# A minibinder against a sterol-binding protein

The target was a sterol-binding protein from the Bacteroidota/Chlorobiota group.

Target sequence: MAIETLHDLFEAYQKNFVPERAEGIDATFQLHLSGEGGGDFVLRVRDGHLTIEEGVAENPTTTLRASARDWIDLSLGRANPMTLMMTGRLKVSGSIPMATKFQSMFRTG

Starting binder sequence: MSEKQRLFLQFKMLKKALEKAKTPDDQADVIAAILLMALRVEQNAKEISKKLKKKLKKYADKMMDLADKFDHKPTDKHVKKIIKNLQKYIDLLQ

Co-folded model of the target and the binder:
């Protein structure tokens, strides 16, 4: 099964989420994903659960901005974080450590 | 080029980028890239031994803690400490 859309990616997030790696975390991640198939999404991690909703959070822990394509490629390991950051294609605001911790909460492979 | 040599060059480029970043926002972006790249080394690097990954992780964890302090109070002191720990990380990849 190829991951081609944000819908595919978010299903994979839910499937691959590892509650033990999110133990004690109560965080809200705001994604602003531009371009075709993009949108605004709120990912909440609380009590070892991940929820994903379209929308804008009032006070997110971390906000991430990228194109939808770049975000998918980053999440799948196809895009280099260095390249995206150095070319302005990925922007992070709020908690930097929590942005990194978010990526660590999912099974790789 | 080996995976280790490629990572060495990539982290050196990130160090130069952090040294040149002037605003807290630009610094935050580069710091995030450093931490994400270090996470990928831990999770995905195949030619880096488990023993070396453990040593690299110690400096990555220190940079994570310093990034948290930078988030609270973005000072040149915290950026310089991140750069210092990044150099030690890079030295292990030599």
């Amino acid at each position: 099964m190829a991951i081609e859309t944000l819908h595919d990616l978010f299903e994979a997030y839910q499937k691959n989420f590892v509650p033990e790696r999110a133990e004690g975390i109560d965080a809200t991640f705001q994604l602003h994903l531009s371009g075709e198939g993009g949108g605004d999404f709120v990912l909440r991690v609380r009590d070892g659960h991940l929820t994903i909703e379209e929308g804008v959070a009032e006070n997110p822990t971390t906000t991430l901005r990228a194109s939808a394509r770049d975000w998918i490629d980053l999440s799948l390991g196809r895009a280099n974080p260095m390249t995206l950051m150095m070319t302005g294609r990925l922007k992070v605001s709020g908690s930097i450590p929590m942005a990194t911790k978010f990526q660590s909460m999912f099974r790789t492979g | 080029m080996s995976e280790k040599q490629r990572l060495f060059l990539q982290f050196k480029m990130l160090k130069k980028a952090l040294e040149k970043a002037k605003t807290p926002d630009d610094q935050a972006d580069v710091i995030a890239a450093i931490l994400l790249m270090a996470l990928r080394v831990e999770q995905n690097a195949k030619e880096i031994s488990k023993k070396l990954k453990k040593k690299l992780k110690k400096y990555a964890d220190k940079m994570m803690d310093l990034a948290d302090k930078f988030d609270h109070k973005p000072t040149d002191k915290h950026v310089k400490k991140i750069i210092k720990n990044l150099q030690k990380y890079i030295d292990l990849l030599q």

Every structure and binding outcome here was computed rather than measured.

## 1. Leu35→Phe

Leu35, in the binder's second helix, packed against the target's Thr100. After Leu35→Phe, the binder was predicted to hold on far more loosely than the incumbent, the best design so far. No reliable pose emerged, so the cause was uncertain, but the ring may have been too bulky.

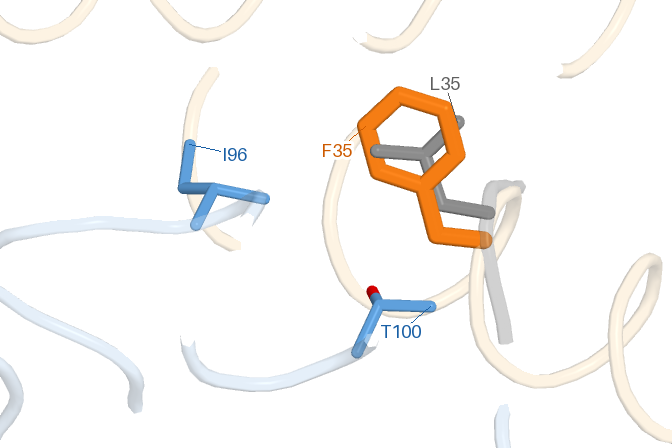
Leu35→Phe near Ile96 and Thr100, with the old side chain gray, the new one orange and target residues blue. Only one of the repeated predictions is pictured each time, with dashes for its possible hydrogen bonds; the discussion ignores those that don't recur across predictions.

## 2. Leu36→Val

The binder's Leu36 touched target Pro81 and Gln103. With Leu36→Val, predicted binding went down. Valine kept Pro81 but lost Gln103, and the binder's Arg40 lost its hydrogen bonds to the backbone of target Leu74 and Ala79. The shorter, branched side chain probably filled the space less well.

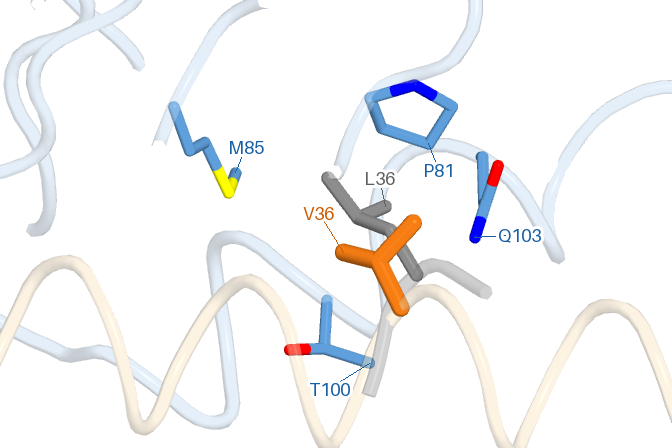
Leu36→Val with target Pro81, Met85, Thr100 and Gln103.

## 3. Asp29→Asn, Gln43→Arg and Lys51→Asp

In the binder's second helix, Asp29 formed a salt bridge with target Lys91 and a hydrogen bond to the Val92 backbone, while Gln43 grazed target Ser104 and Thr108. Lys51, in the third helix, had no steady contact. Together the mutations favored binding in the model, and the variant became the incumbent.

Asn29 gave up the salt bridge, kept the hydrogen bond and touched target Met85. Arg43 hydrogen-bonded to the backbone of target Gln103 and Phe106, despite the like charge of target Arg21 nearby. Asp51 made no steady contact. No single mutation could be credited.

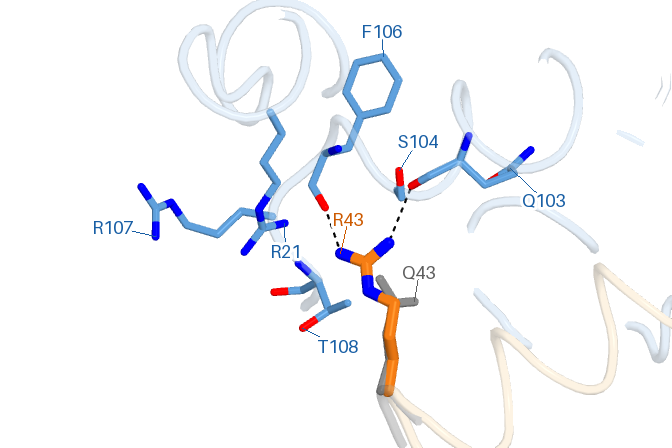
Gln43→Arg with target Arg21, Gln103, Ser104, Phe106 and Thr108.

## 4. Ala28→Ser and Met64→Asp

The binder's Ala28 lay against target Ile96, and its Met64, in the third helix, against target Pro97 and Thr100. The variant was predicted to hold on more loosely than the incumbent. Ser28 kept its contact, but Asp64 hardly reached either partner. A short, charged group probably covered this surface poorly, though the serine may also have contributed.

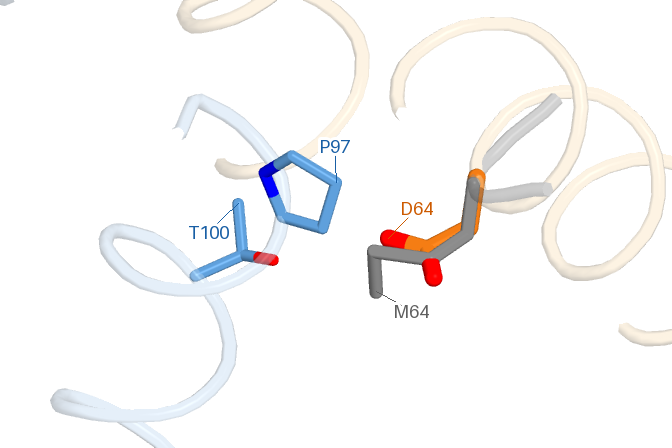
Met64→Asp with target Pro97 and Thr100.

## 5. Gln10→Glu and His78→Asn

Gln10, in the binder's first helix, packed on target Met82, while His78, in the fourth, had no steady contact. Predicted binding went up, and both mutations were carried forward. Glu10 kept Met82 and added a hydrogen bond to target Asn80, whereas Asn78 stayed clear of the interface. A carboxylate is a good partner for an amide, but its contribution was not isolated here.

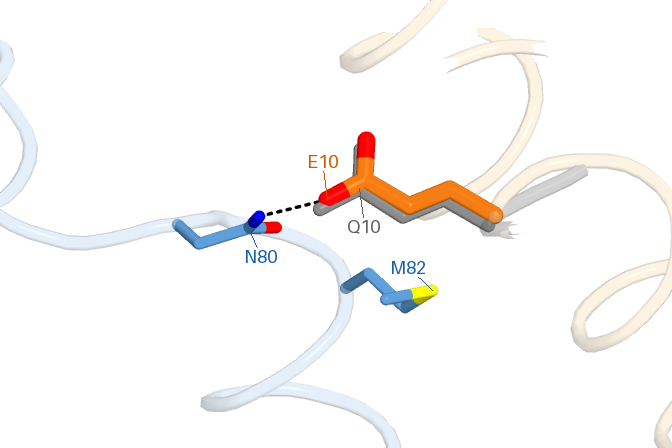
Gln10→Glu with target Asn80 and Met82.

## 6. Asp76→Glu

Asp76, in the binder's fourth helix, had no lasting contact with the target. Asp76→Glu was binding-neutral in the model, and the incumbent stood. Glutamate made no steady contact either, and keeping the same charge away from the interface presumably changed little.

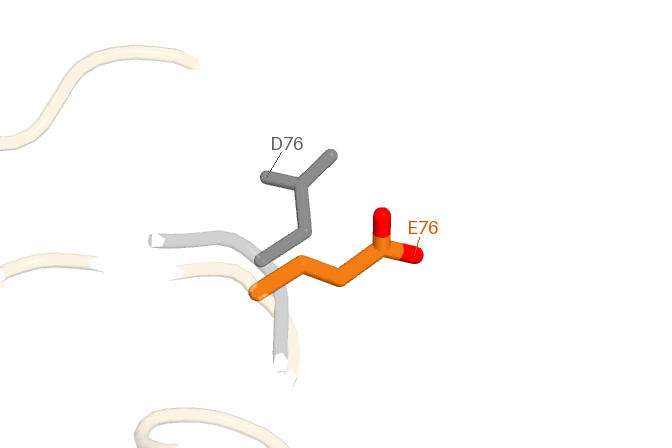
Asp76→Glu, with no target residue close enough to be drawn.

## 7. Asp71→Trp

Asp71, in the binder's third helix, touched target Ile96 and hydrogen-bonded to its backbone. After Asp71→Trp, the predicted hold was far looser than the incumbent's, and the binder could not be placed with confidence. Tryptophan cannot accept a hydrogen bond as a carboxylate does, and its bulk may have added to the cost.

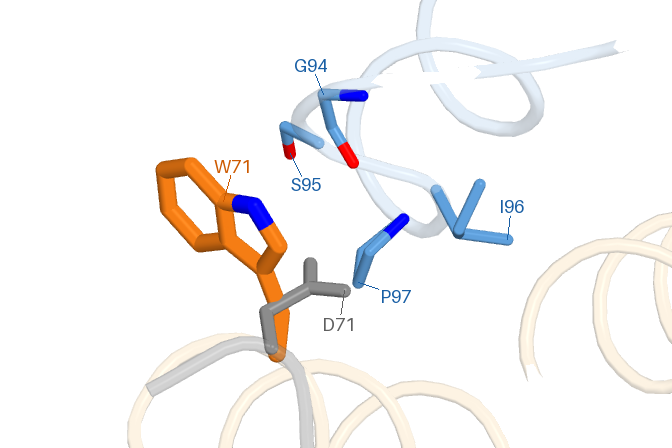
Asp71→Trp with target Gly94, Ser95, Ile96 and Pro97.

## 8. Ala67→Met

Ala67, in the same binder helix, rested on target Pro97. With Ala67→Met, predicted binding fell sharply. Methionine reached both Pro97 and Ile96 of the target, but the binder's Ala28 and Ile31 lost Ile96, and its Asn29 lost the hydrogen bond to target Val92. The longer side chain seemed to wedge its neighbors away.

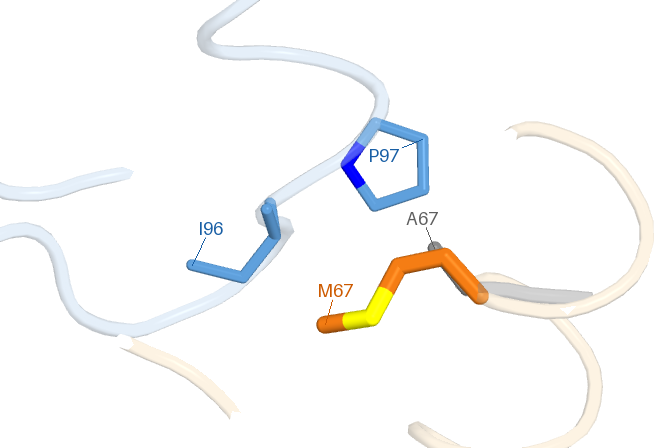
Ala67→Met with target Ile96 and Pro97.

## 9. Ala28→Phe, Ile31→Arg and Met37→Leu

The binder's Ala28 and Ile31 both packed on target Ile96, while its Met37 touched target Asn80, Pro81 and Met82. Applied to the incumbent, these mutations strongly disfavored predicted binding and left no dependable pose. A large ring and a charge beside nonpolar Ile96 were plausible causes, but the three effects could not be separated.

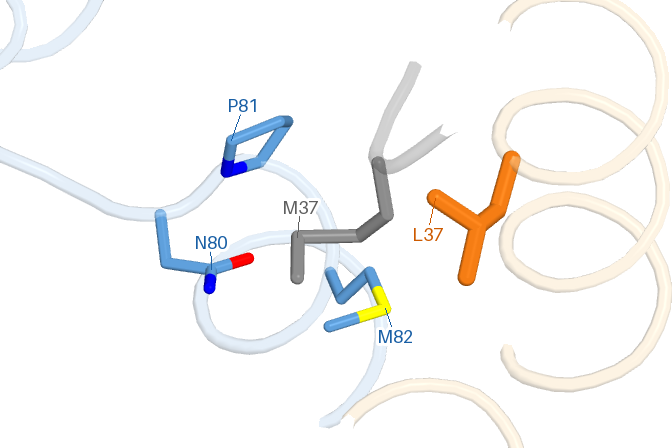
Met37→Leu with target Asn80, Pro81 and Met82.

## 10. Ala33→Leu and Leu36→Ile

The binder's Ala33 touched target Met85, and its Leu36 touched target Pro81. The variant was expected to hold on more loosely than the incumbent. Leu33 spread across target Pro81, Met82, Met85 and Met86, and Ile36 kept Pro81. However, the binder's Glu10 and Arg40 lost hydrogen bonds to target Asn80 and Ala79, respectively. Leu33 may have crowded the surface, or isoleucine, branched near the backbone like valine, may have suited position 36 poorly.

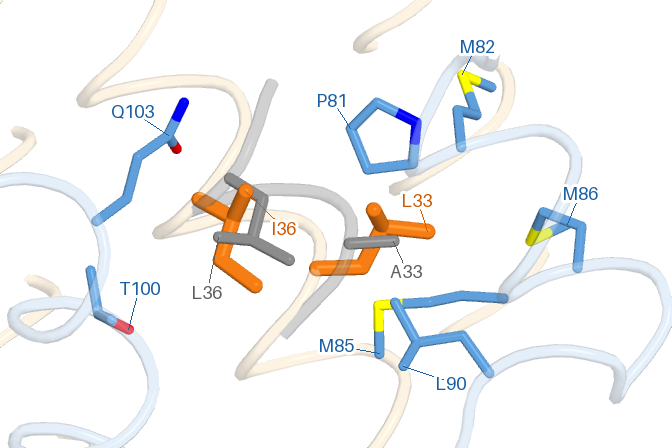
Ala33→Leu and Leu36→Ile with target Pro81, Met82, Met85 and Met86.

## 11. Asp71→Leu

The binder's Asp71 still packed on target Ile96 and bonded to its backbone. With Asp71→Leu, computed binding dropped steeply. Leucine touched target Ser95 and Ile96 but could form no side-chain hydrogen bond, and the binder's Ala28 and Ile31 slipped off Ile96. Since leucine and tryptophan both fared badly, losing the carboxylate seemed a better explanation than bulk alone.

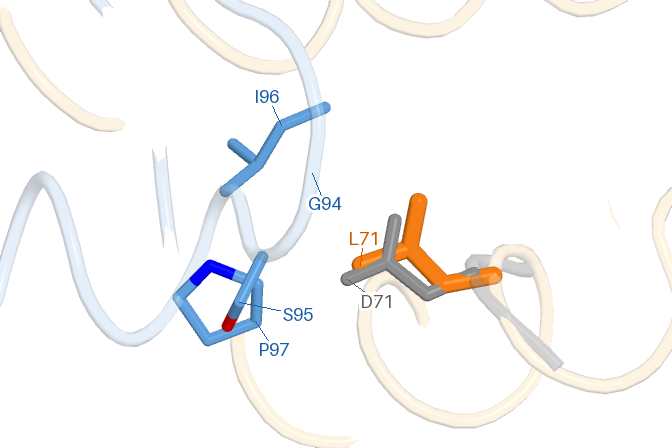
Asp71→Leu with target Gly94, Ser95, Ile96 and Pro97.

## 12. Glu10→Gln

The binder's Glu10 hydrogen-bonded to target Asn80 and packed on Met82. Restoring glutamine was predicted to be binding-neutral, and the incumbent kept Glu10. Gln10 retained only the packing, so the hydrogen bond apparently mattered little. The contacts thus left the gain in variant 5 unexplained.

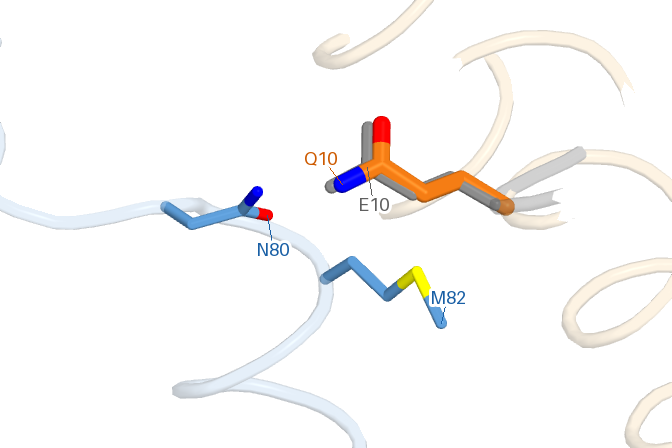
Glu10→Gln with target Asn80 and Met82.

## 13. Ala32→Leu

Ala32, in the binder's second helix, touched target Val92. After Ala32→Leu, the binder was predicted to hold on far more tightly, and this variant became the incumbent. Leucine packed against target Leu90, Val92 and Ile96, probably filling a hydrophobic hollow that alanine had left partly empty. Nearby, the binder's Leu36 regained target Gln103, although its Leu39 lost target Thr100.

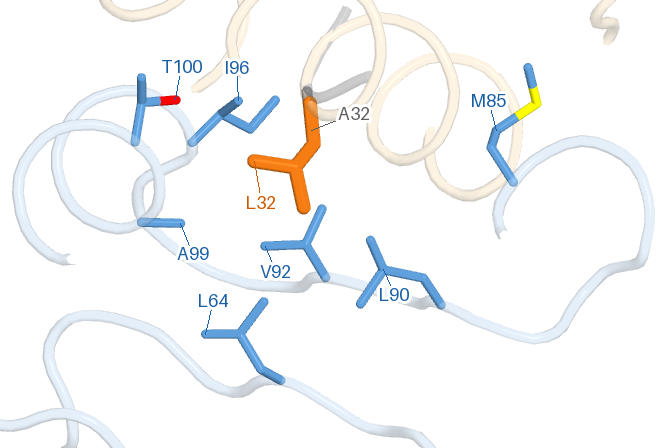
Ala32→Leu with target Met85, Leu90, Val92, Ile96 and Ala99.

## 14. Arg43→Gln

The binder's Arg43 bonded to the backbone of target Gln103 and Phe106 and packed on Ser104 and Thr108, close to target Arg21. With Arg43→Gln, predicted binding was flat, and arginine was retained. Glutamine only brushed target Gln103, Ser104 and Thr108. Relief from the like charge may have offset the lost hydrogen bonds.

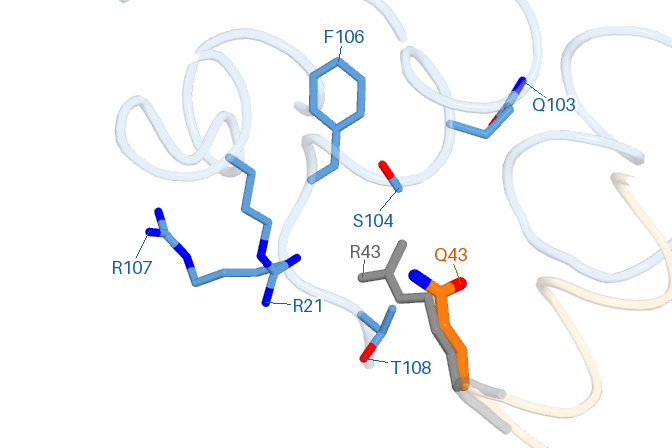
Arg43→Gln with target Arg21, Gln103, Ser104, Phe106 and Thr108.

## 15. Asn29→Asp

The binder's Asn29 packed on target Lys91 and bonded to the Val92 backbone. Asn29→Asp was binding-neutral in the model, so asparagine stayed. Aspartate kept both contacts and restored the salt bridge to Lys91, which apparently added little. With the reversions at 29 and 43 each neutral in this later design, the source of the gain in variant 3 remained open.

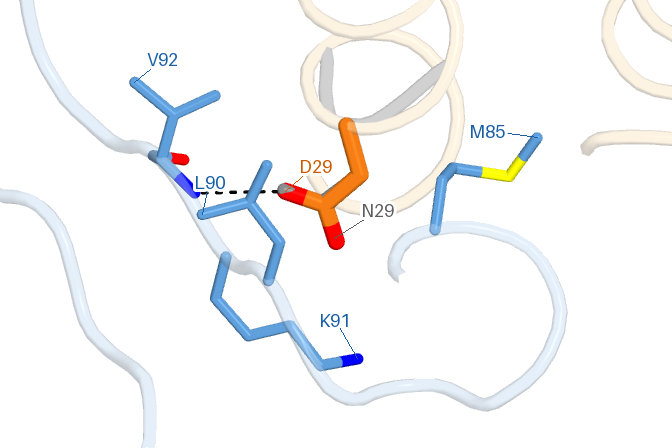
Asn29→Asp with target Met85, Leu90, Lys91 and Val92.

## 16. Leu35→Lys and Asp68→Gly

The binder's Leu35 packed on target Thr100, and its Asp68 only skimmed target Pro97. The variant was predicted to hold on far more loosely than the incumbent, with no trustworthy pose. Lysine may have brought a charge into a site fitted to leucine, and glycine may have weakened the third helix. Either could have been responsible.

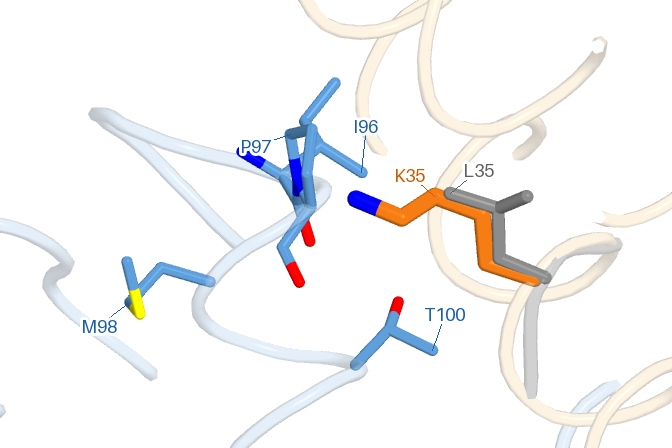
Leu35→Lys, laid onto the earlier design's pose, with target Ile96, Pro97, Met98 and Thr100.

## 17. Val30→Ile, Leu35→Ile and Arg40→Lys

The binder's Val30 touched target Met85, and its Leu35 touched target Thr100. Its Arg40 packed on target Gly77 and Pro81 and bonded to the backbone of Leu74 and Ala79. Predicted binding fell sharply. Ile30 had no steady contact, Ile35 kept Thr100, and Lys40 kept only Gly77. Lysine lacks arginine's broad hydrogen-bonding group, a likely cost, although the other mutations could have shared the blame.

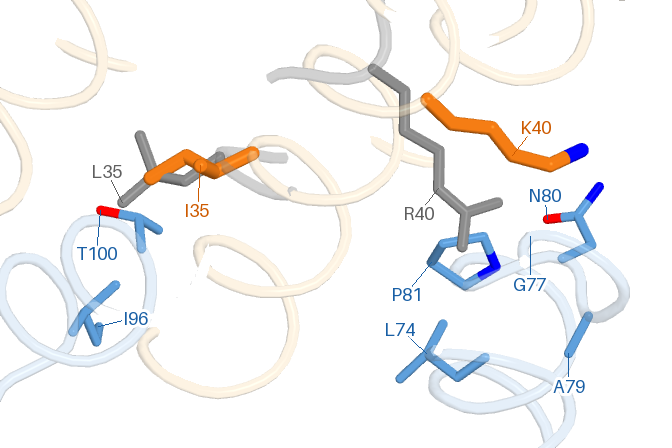
Arg40→Lys and Leu35→Ile with target Leu74, Gly77, Ala79, Pro81 and Thr100.

## The resulting design

Variant 13 was the best overall, with a confidently modelled interface and far better predicted binding than the start. It carried Gln10→Glu, Asp29→Asn, Ala32→Leu, Gln43→Arg, Lys51→Asp and His78→Asn.

Final binder sequence: MSEKQRLFLEFKMLKKALEKAKTPDDQANVILAILLMALRVERNAKEISKDLKKKLKKYADKMMDLADKFDHKPTDKNVKKIIKNLQKYIDLLQ

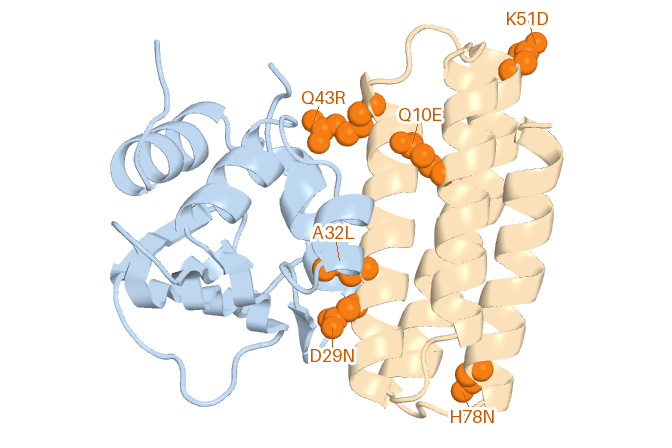
The final complex, with the target pale blue, the binder pale orange and side chains that differ from the start as orange spheres.

## What the target wanted

The predictions favored a closely fitted hydrophobic face on the binder's second helix, flanked by the first and third. Leucine at 32, against target Leu90, Val92 and Ile96, gave the only gain traced to one mutation. Leucine was also preferred at 35, against target Thr100, and at 36, against target Pro81 and Gln103. Binder positions 28, 31 and 64 appeared to suit nonpolar side chains around target Ile96 and Pro97, though they were changed only in combination.

Among polar contacts, the predictions favored Asp71 bonding to the target's Ile96 backbone and, less certainly, Arg40 bonding to the backbone of target Leu74 and Ala79. Binder positions 10, 29, 43 and 76 tolerated the polar alternatives tried.

The predictions argued against extra bulk at binder positions 35 and 67, valine at 36, hydrophobic replacements for Asp71 and, tentatively, charges within the nonpolar face. A larger side chain seemed to help only where the target had room for it.